Researcher: The binder covers a patch of 6-carboxy-5,6,7,8-tetrahydropterin synthase where a largely nonpolar helix face meets strands and loops bearing histidines and other polar residues.

The target sequence is MKIAKEFRWEMGHRLQCHKGKCYNLHGHSYKLLVEFSGGIEDNGMVLDYFDVKEIVGPIVEELDHAVIIYNKDTALLEAIKNLNSAHVVVNFESTAENLCRYFLKKIKEAKLPSNITDIMVKVYETENTYAEESVCLIDYSNHD

The starting design, a helical minibinder of 64 residues, is SREADAAYYEILEQFKNLLRAKLAKLLREGGPQREIDSVQAIIEKSMQAMADFVQEVAEREANQ

Structure prediction before any mutation:
Amino acid sequence: MKIAKEFRWEMGHRLQCHKGKCYNLHGHSYKLLVEFSGGIEDNGMVLDYFDVKEIVGPIVEELDHAVIIYNKDTALLEAIKNLNSAHVVVNFESTAENLCRYFLKKIKEAKLPSNITDIMVKVYETENTYAEESVCLIDYSNHD
Amino acid sequence: SREADAAYYEILEQFKNLLRAKLAKLLREGGPQREIDSVQAIIEKSMQAMADFVQEVAEREANQ
Repeated sequence: MKIAKEFRWEMGHRLQCHKGKCYNLHGHSYKLLVEFSGGIEDNGMVLDYFDVKEIVGPIVEELDHAVIIYNKDTALLEAIKNLNSAHVVVNFESTAENLCRYFLKKIKEAKLPSNITDIMVKVYETENTYAEESVCLIDYSNHD
Repeated sequence: SREADAAYYEILEQFKNLLRAKLAKLLREGGPQREIDSVQAIIEKSMQAMADFVQEVAEREANQ
């Protein structure tokens, strides 16, 4: 059984790309769709939507109204720090694909109930363009 | 370097423009007054930072 919740935030970023595109610092109205897959518990739920909000809400709130900064973009970091403006420093380019990986990592760090088997995220930079990533929580014990 | 100075100024200008777009949205949609005041203050700060940076660069070049 699958359940999902949407989250929205405003965030600024730029990508340091030498090939084809050097983006100016700009913003998006982002959307995150988070989907949990698992068995239905005795209470009739896969996962309570309040618990989804408590797990995912703080991750989104940290990014909301902030600039996400690749740690190698030292010029952007210096400028935003000098203005004492809200920012989050990361070790990756803030593509929608990498934001998916970021959210999955952060959600996996939460203690999820054992009935949850899979997490899927979609990160939208526009109303109709997104990146998608998923992870299985139970299968990759190291057997090699 | 002159290239690094230009890049830093452009970042400040782009950030100011991002904030002005956010302010326009807040005003259009009737956003919270506290958030409007906060965005306006940061815009003013970024404009002052740009002016201070131009003056700093001019002083560095005049002393060479």

Modeller: All the structures and binding outcomes here come from computation, and none from measurement. Each variant is compared with the parent, the best design up to that point.

Researcher: What does E35->D do in the binder's second helix?

Modeller: Predicted affinity decreases. E35 hydrogen-bonds to target H65, and the variant has no reliable bound pose. Aspartate keeps the charge but may be too short to reach the histidine.

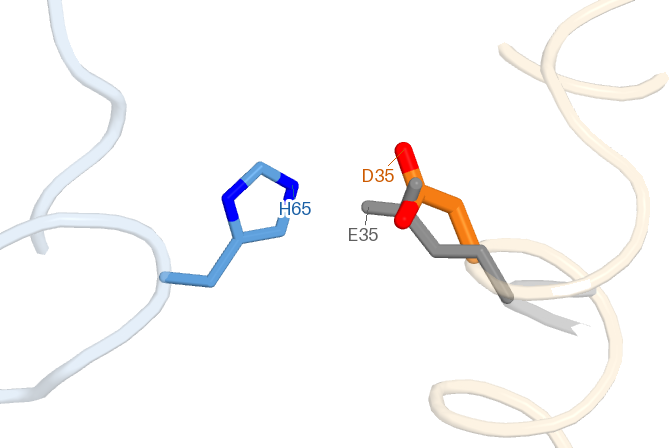
E35->D beside target H65, with the old side chain gray, the new one orange and target residues blue. Each close-up shows one of several predicted models, with close polar atoms joined by dashes; some don't hold up in repeat predictions, and the text doesn't count them.

Researcher: And K22->S, in the first helix?

Modeller: It is expected to reduce affinity. K22 lies against target H65 and hydrogen-bonds to it. Serine probably cannot span that distance, though the variant's placement is uncertain.

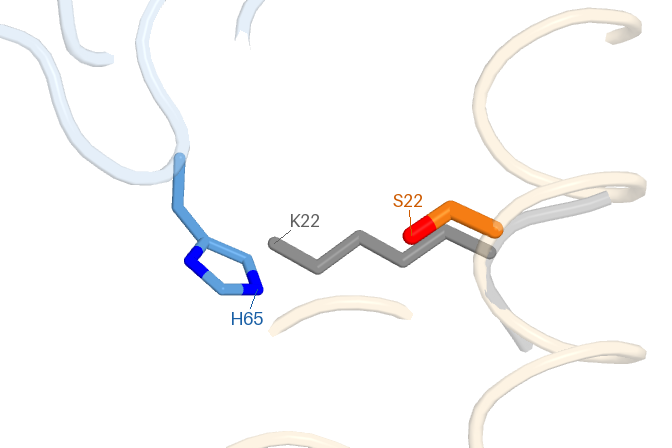
K22->S beside target H65.

Researcher: What about E35->L?

Modeller: Predicted affinity decreases, and no clear binding arrangement emerges. Leucine's side chain cannot form the hydrogen bond to target H65, which may explain the loss.

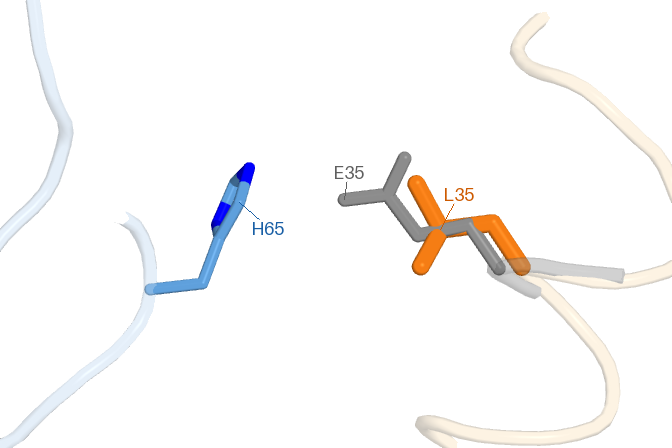
E35->L overlaid on the parent's pose, near target H65.

Researcher: How does Y8->L fare, early in the first helix?

Modeller: This change is expected to reduce affinity. Y8 rests on E78 and A79 of the target helix and hydrogen-bonds to N82. Leucine has neither ring nor hydroxyl, and its own contacts cannot be assigned with confidence.

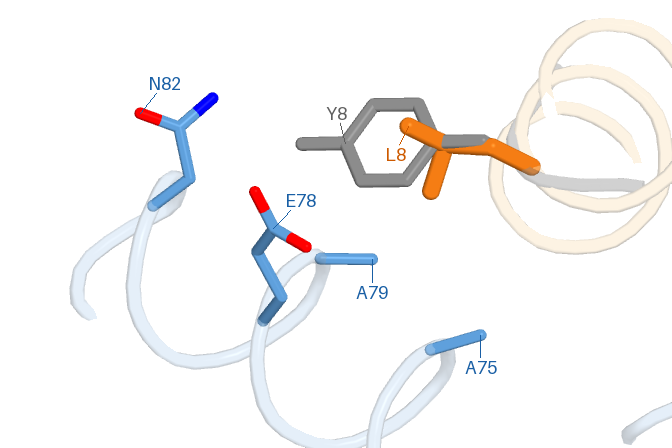
Y8->L overlaid on the parent's pose, with target A75, E78, A79 and N82.

Researcher: And E35->N?

Modeller: Predicted affinity decreases, so the starting design remains the parent. Asparagine can form hydrogen bonds, but no dependable pose shows one to target H65. Taken with aspartate and leucine, it suggests that this position needs both length and polarity.

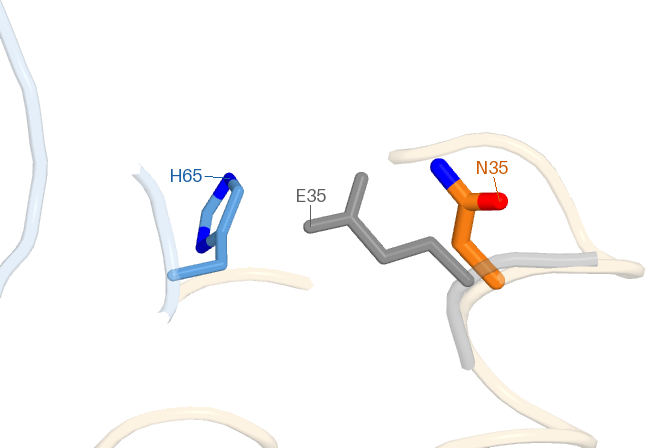
E35->N overlaid on the parent's pose, near target H65.

Researcher: What happens with S46->T, in the second helix?

Modeller: Predicted affinity increases greatly, and this variant becomes the parent. Both serine and threonine contact target L83, but the added methyl group may fit that nonpolar side chain more snugly. Binder L18 also gains contact with target L25.

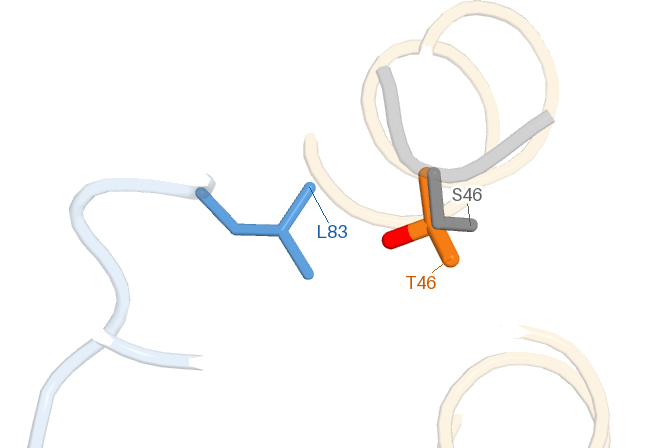
S46->T beside target L83.

Researcher: And I42->M, one turn earlier?

Modeller: It is expected to enhance affinity and is carried forward. Isoleucine only grazes target S85, whereas methionine settles against it, probably because it is longer and more flexible. The gain comes even though binder E35 loses its hydrogen bond to target H65.

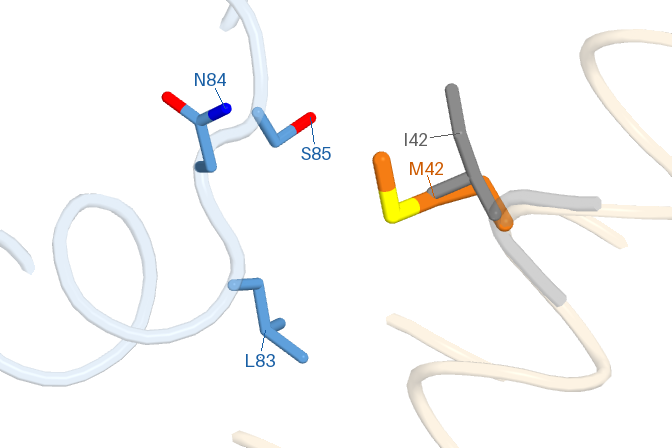
I42->M with target L83, N84 and S85.

Researcher: What does L18->K do in the middle of the first helix?

Modeller: Predicted affinity decreases sharply. L18 sits against target L25 and H26, while the lysine variant cannot be placed reliably. Burying a charge where leucine fits is probably costly.

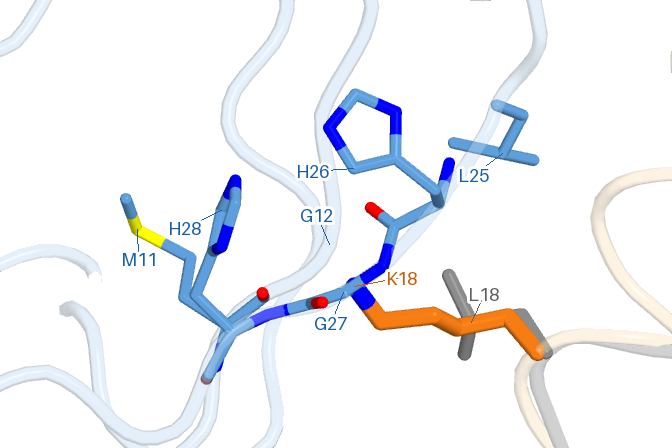
L18->K overlaid on the parent's pose, with target G12, L25, H26 and G27.

Researcher: And K25->G, further along that helix?

Modeller: It is expected to reduce affinity greatly. Binder K25 forms a salt bridge with target E10 in the starting design, but in this parent it only brushes E10 and S29. Glycine makes no lasting contact. Losing so little hardly explains the drop, so glycine's tendency to destabilize helices may contribute.

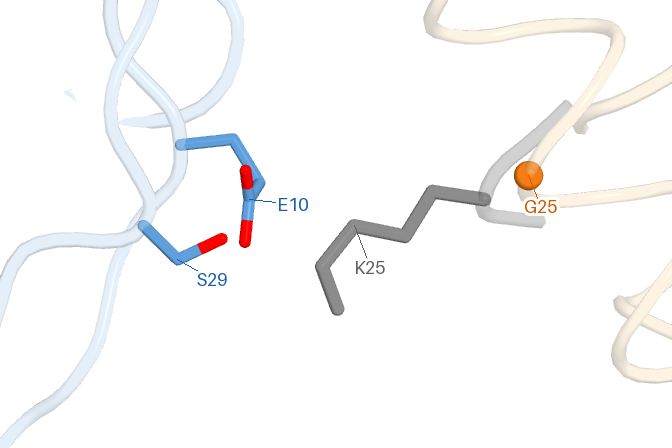
K25->G with target E10 and S29.

Researcher: How about K22->R?

Modeller: Predicted affinity increases, and arginine is kept. Like lysine, it lies against target H65 and hydrogen-bonds to it, so the contacts alone do not explain the gain. Its flat guanidinium group may suit the histidine ring better.

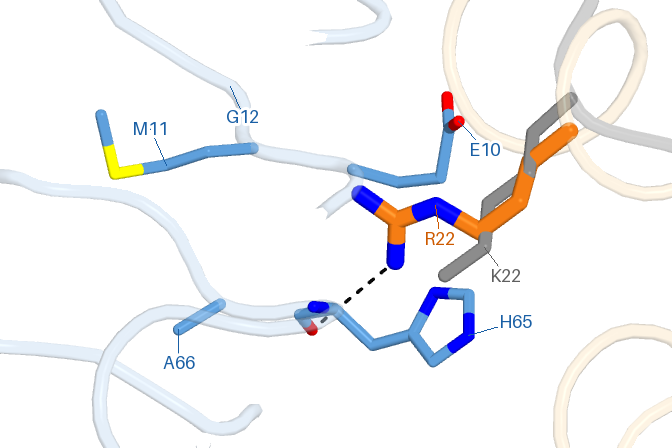
K22->R with target E10, M11, G12, H65 and A66.

Researcher: What comes of I11->A, in the first helix?

Modeller: The change is expected to enhance affinity, giving a new parent. Isoleucine touches target R14, A75, L76 and A79, while alanine retains only L76. However, binder L12 now reaches target A79, binder Q14 hydrogen-bonds to target R14, and binder L18 trades target G27 for G12. A smaller side chain may let its neighbours settle closer.

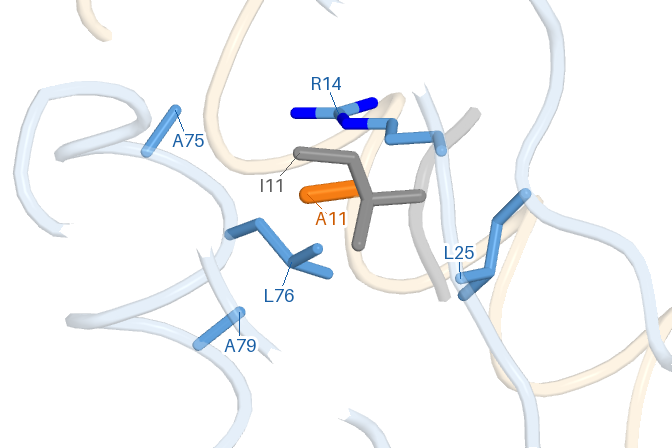
I11->A with target R14, L25, A75, L76 and A79.

Researcher: And Y8->Q?

Modeller: There is a large decrease in predicted affinity. Glutamine still meets target E78, but loses tyrosine's contact with A79 and its hydrogen bond to N82. Polarity alone seems a poor substitute for the ring and hydroxyl.

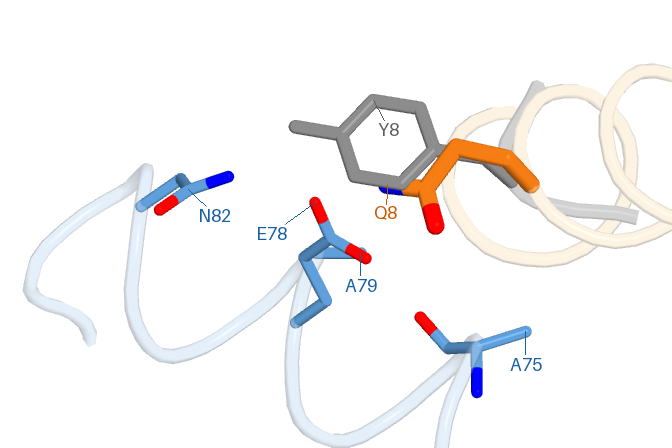
Y8->Q with target A75, E78, A79 and N82.

Researcher: What about F15->N, also in the first helix?

Modeller: Predicted affinity decreases steeply. F15 occupies a mostly hydrophobic pocket formed by target L25, V67, I80, L83 and S85. The variant has no trustworthy pose, but small, polar asparagine would probably leave that pocket underfilled.

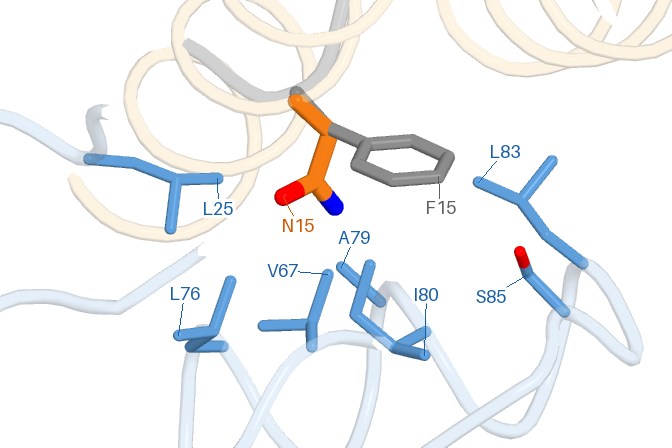
F15->N overlaid on the parent's pose, with target L25, V67, I80, L83 and S85.

Researcher: How does Y8->T compare with the parent?

Modeller: It is expected to reduce affinity substantially. Threonine keeps contact with target E78 and A79 but lacks the hydrogen bond to N82. Binder K25 gains a salt bridge to target E10 and a hydrogen bond to S29, without making up the difference. Leucine, glutamine and threonine together suggest that position 8 needs tyrosine's combination of broad surface and distant hydroxyl.

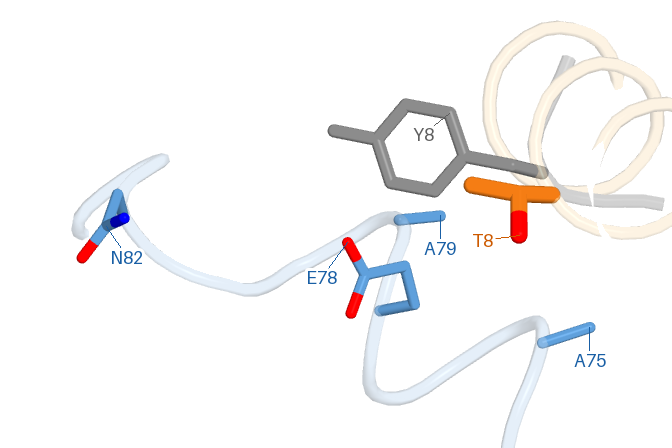
Y8->T with target A75, E78, A79 and N82.

Researcher: And A11->F?

Modeller: Predicted affinity decreases greatly. Alanine fits against target L76, whereas phenylalanine leaves the binding arrangement unresolved. The ring probably crowds the target helix, consistent with alanine also outranking isoleucine here.

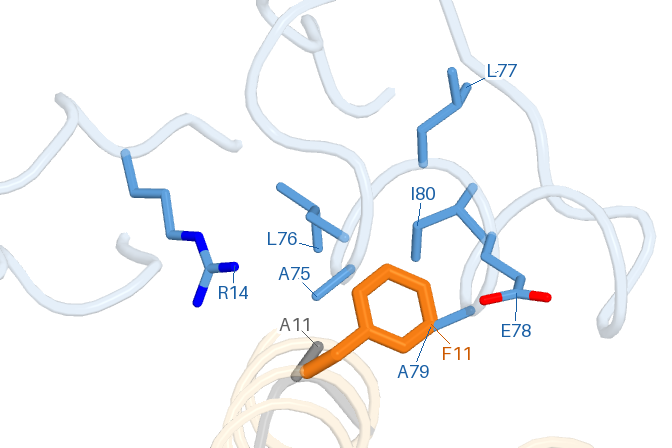
A11->F overlaid on the parent's pose, with target R14, A75, L76 and A79.

Researcher: What does L18->Y do?

Modeller: Predicted affinity is about unchanged, so the parent keeps leucine. Tyrosine preserves the contacts with target G12, L25 and H26 and adds G27 and V67. Binder A11 gains target A75, and binder K25 bonds with target E10 and S29, while binder Q14 stops resting against target L25. The extra contacts bring no clear advantage.

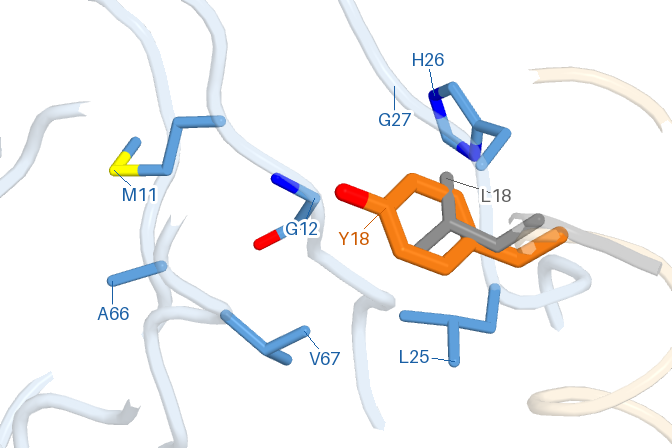
L18->Y with target G12, L25, H26, G27 and V67.

Researcher: Which design ranks highest overall?

Modeller: The one carrying S46->T + I42->M + K22->R + I11->A. Its predicted affinity is far above that of the starting design, and its interface is modelled with confidence.

Its sequence is SREADAAYYEALEQFKNLLRARLAKLLREGGPQREIDSVQAMIEKTMQAMADFVQEVAEREANQ

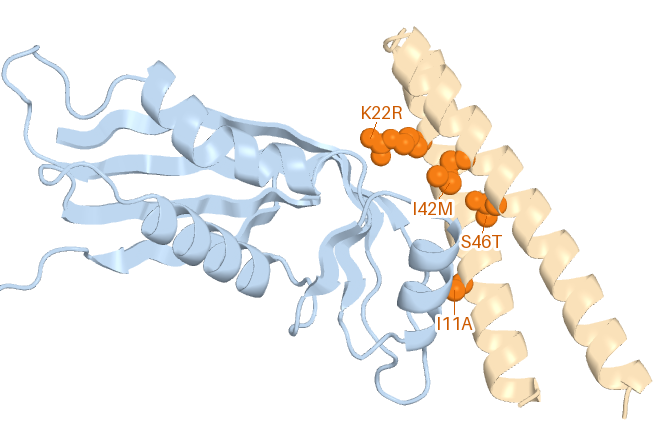
The final complex, with the target pale blue, the binder pale orange and side chains that differ from the start as orange spheres.

Researcher: What does this target want from a binder?

Modeller: On the binder's first helix, the predictions favor F15 in the hydrophobic pocket, Y8 along the target helix with a hydrogen bond to N82, and leucine or tyrosine at 18. They favor small alanine at 11, which appears to help Q14 bond to target R14 as well as N24 and the L25 backbone. On the second helix, M42 and T46 suit target S85 and L83, alongside binder K45, which bonds to the L83 backbone.

Around target H65, they favor long polar side chains at binder positions 22 and 35. The hydrogen bonds there vary between models: in the final one, R22 simply rests against the histidine and E35 bonds to it again. The predictions disfavor shortening either residue, as they do bulk at 11, lysine at 18, glycine at 25 and loss of the aromatic ring at 8 or 15.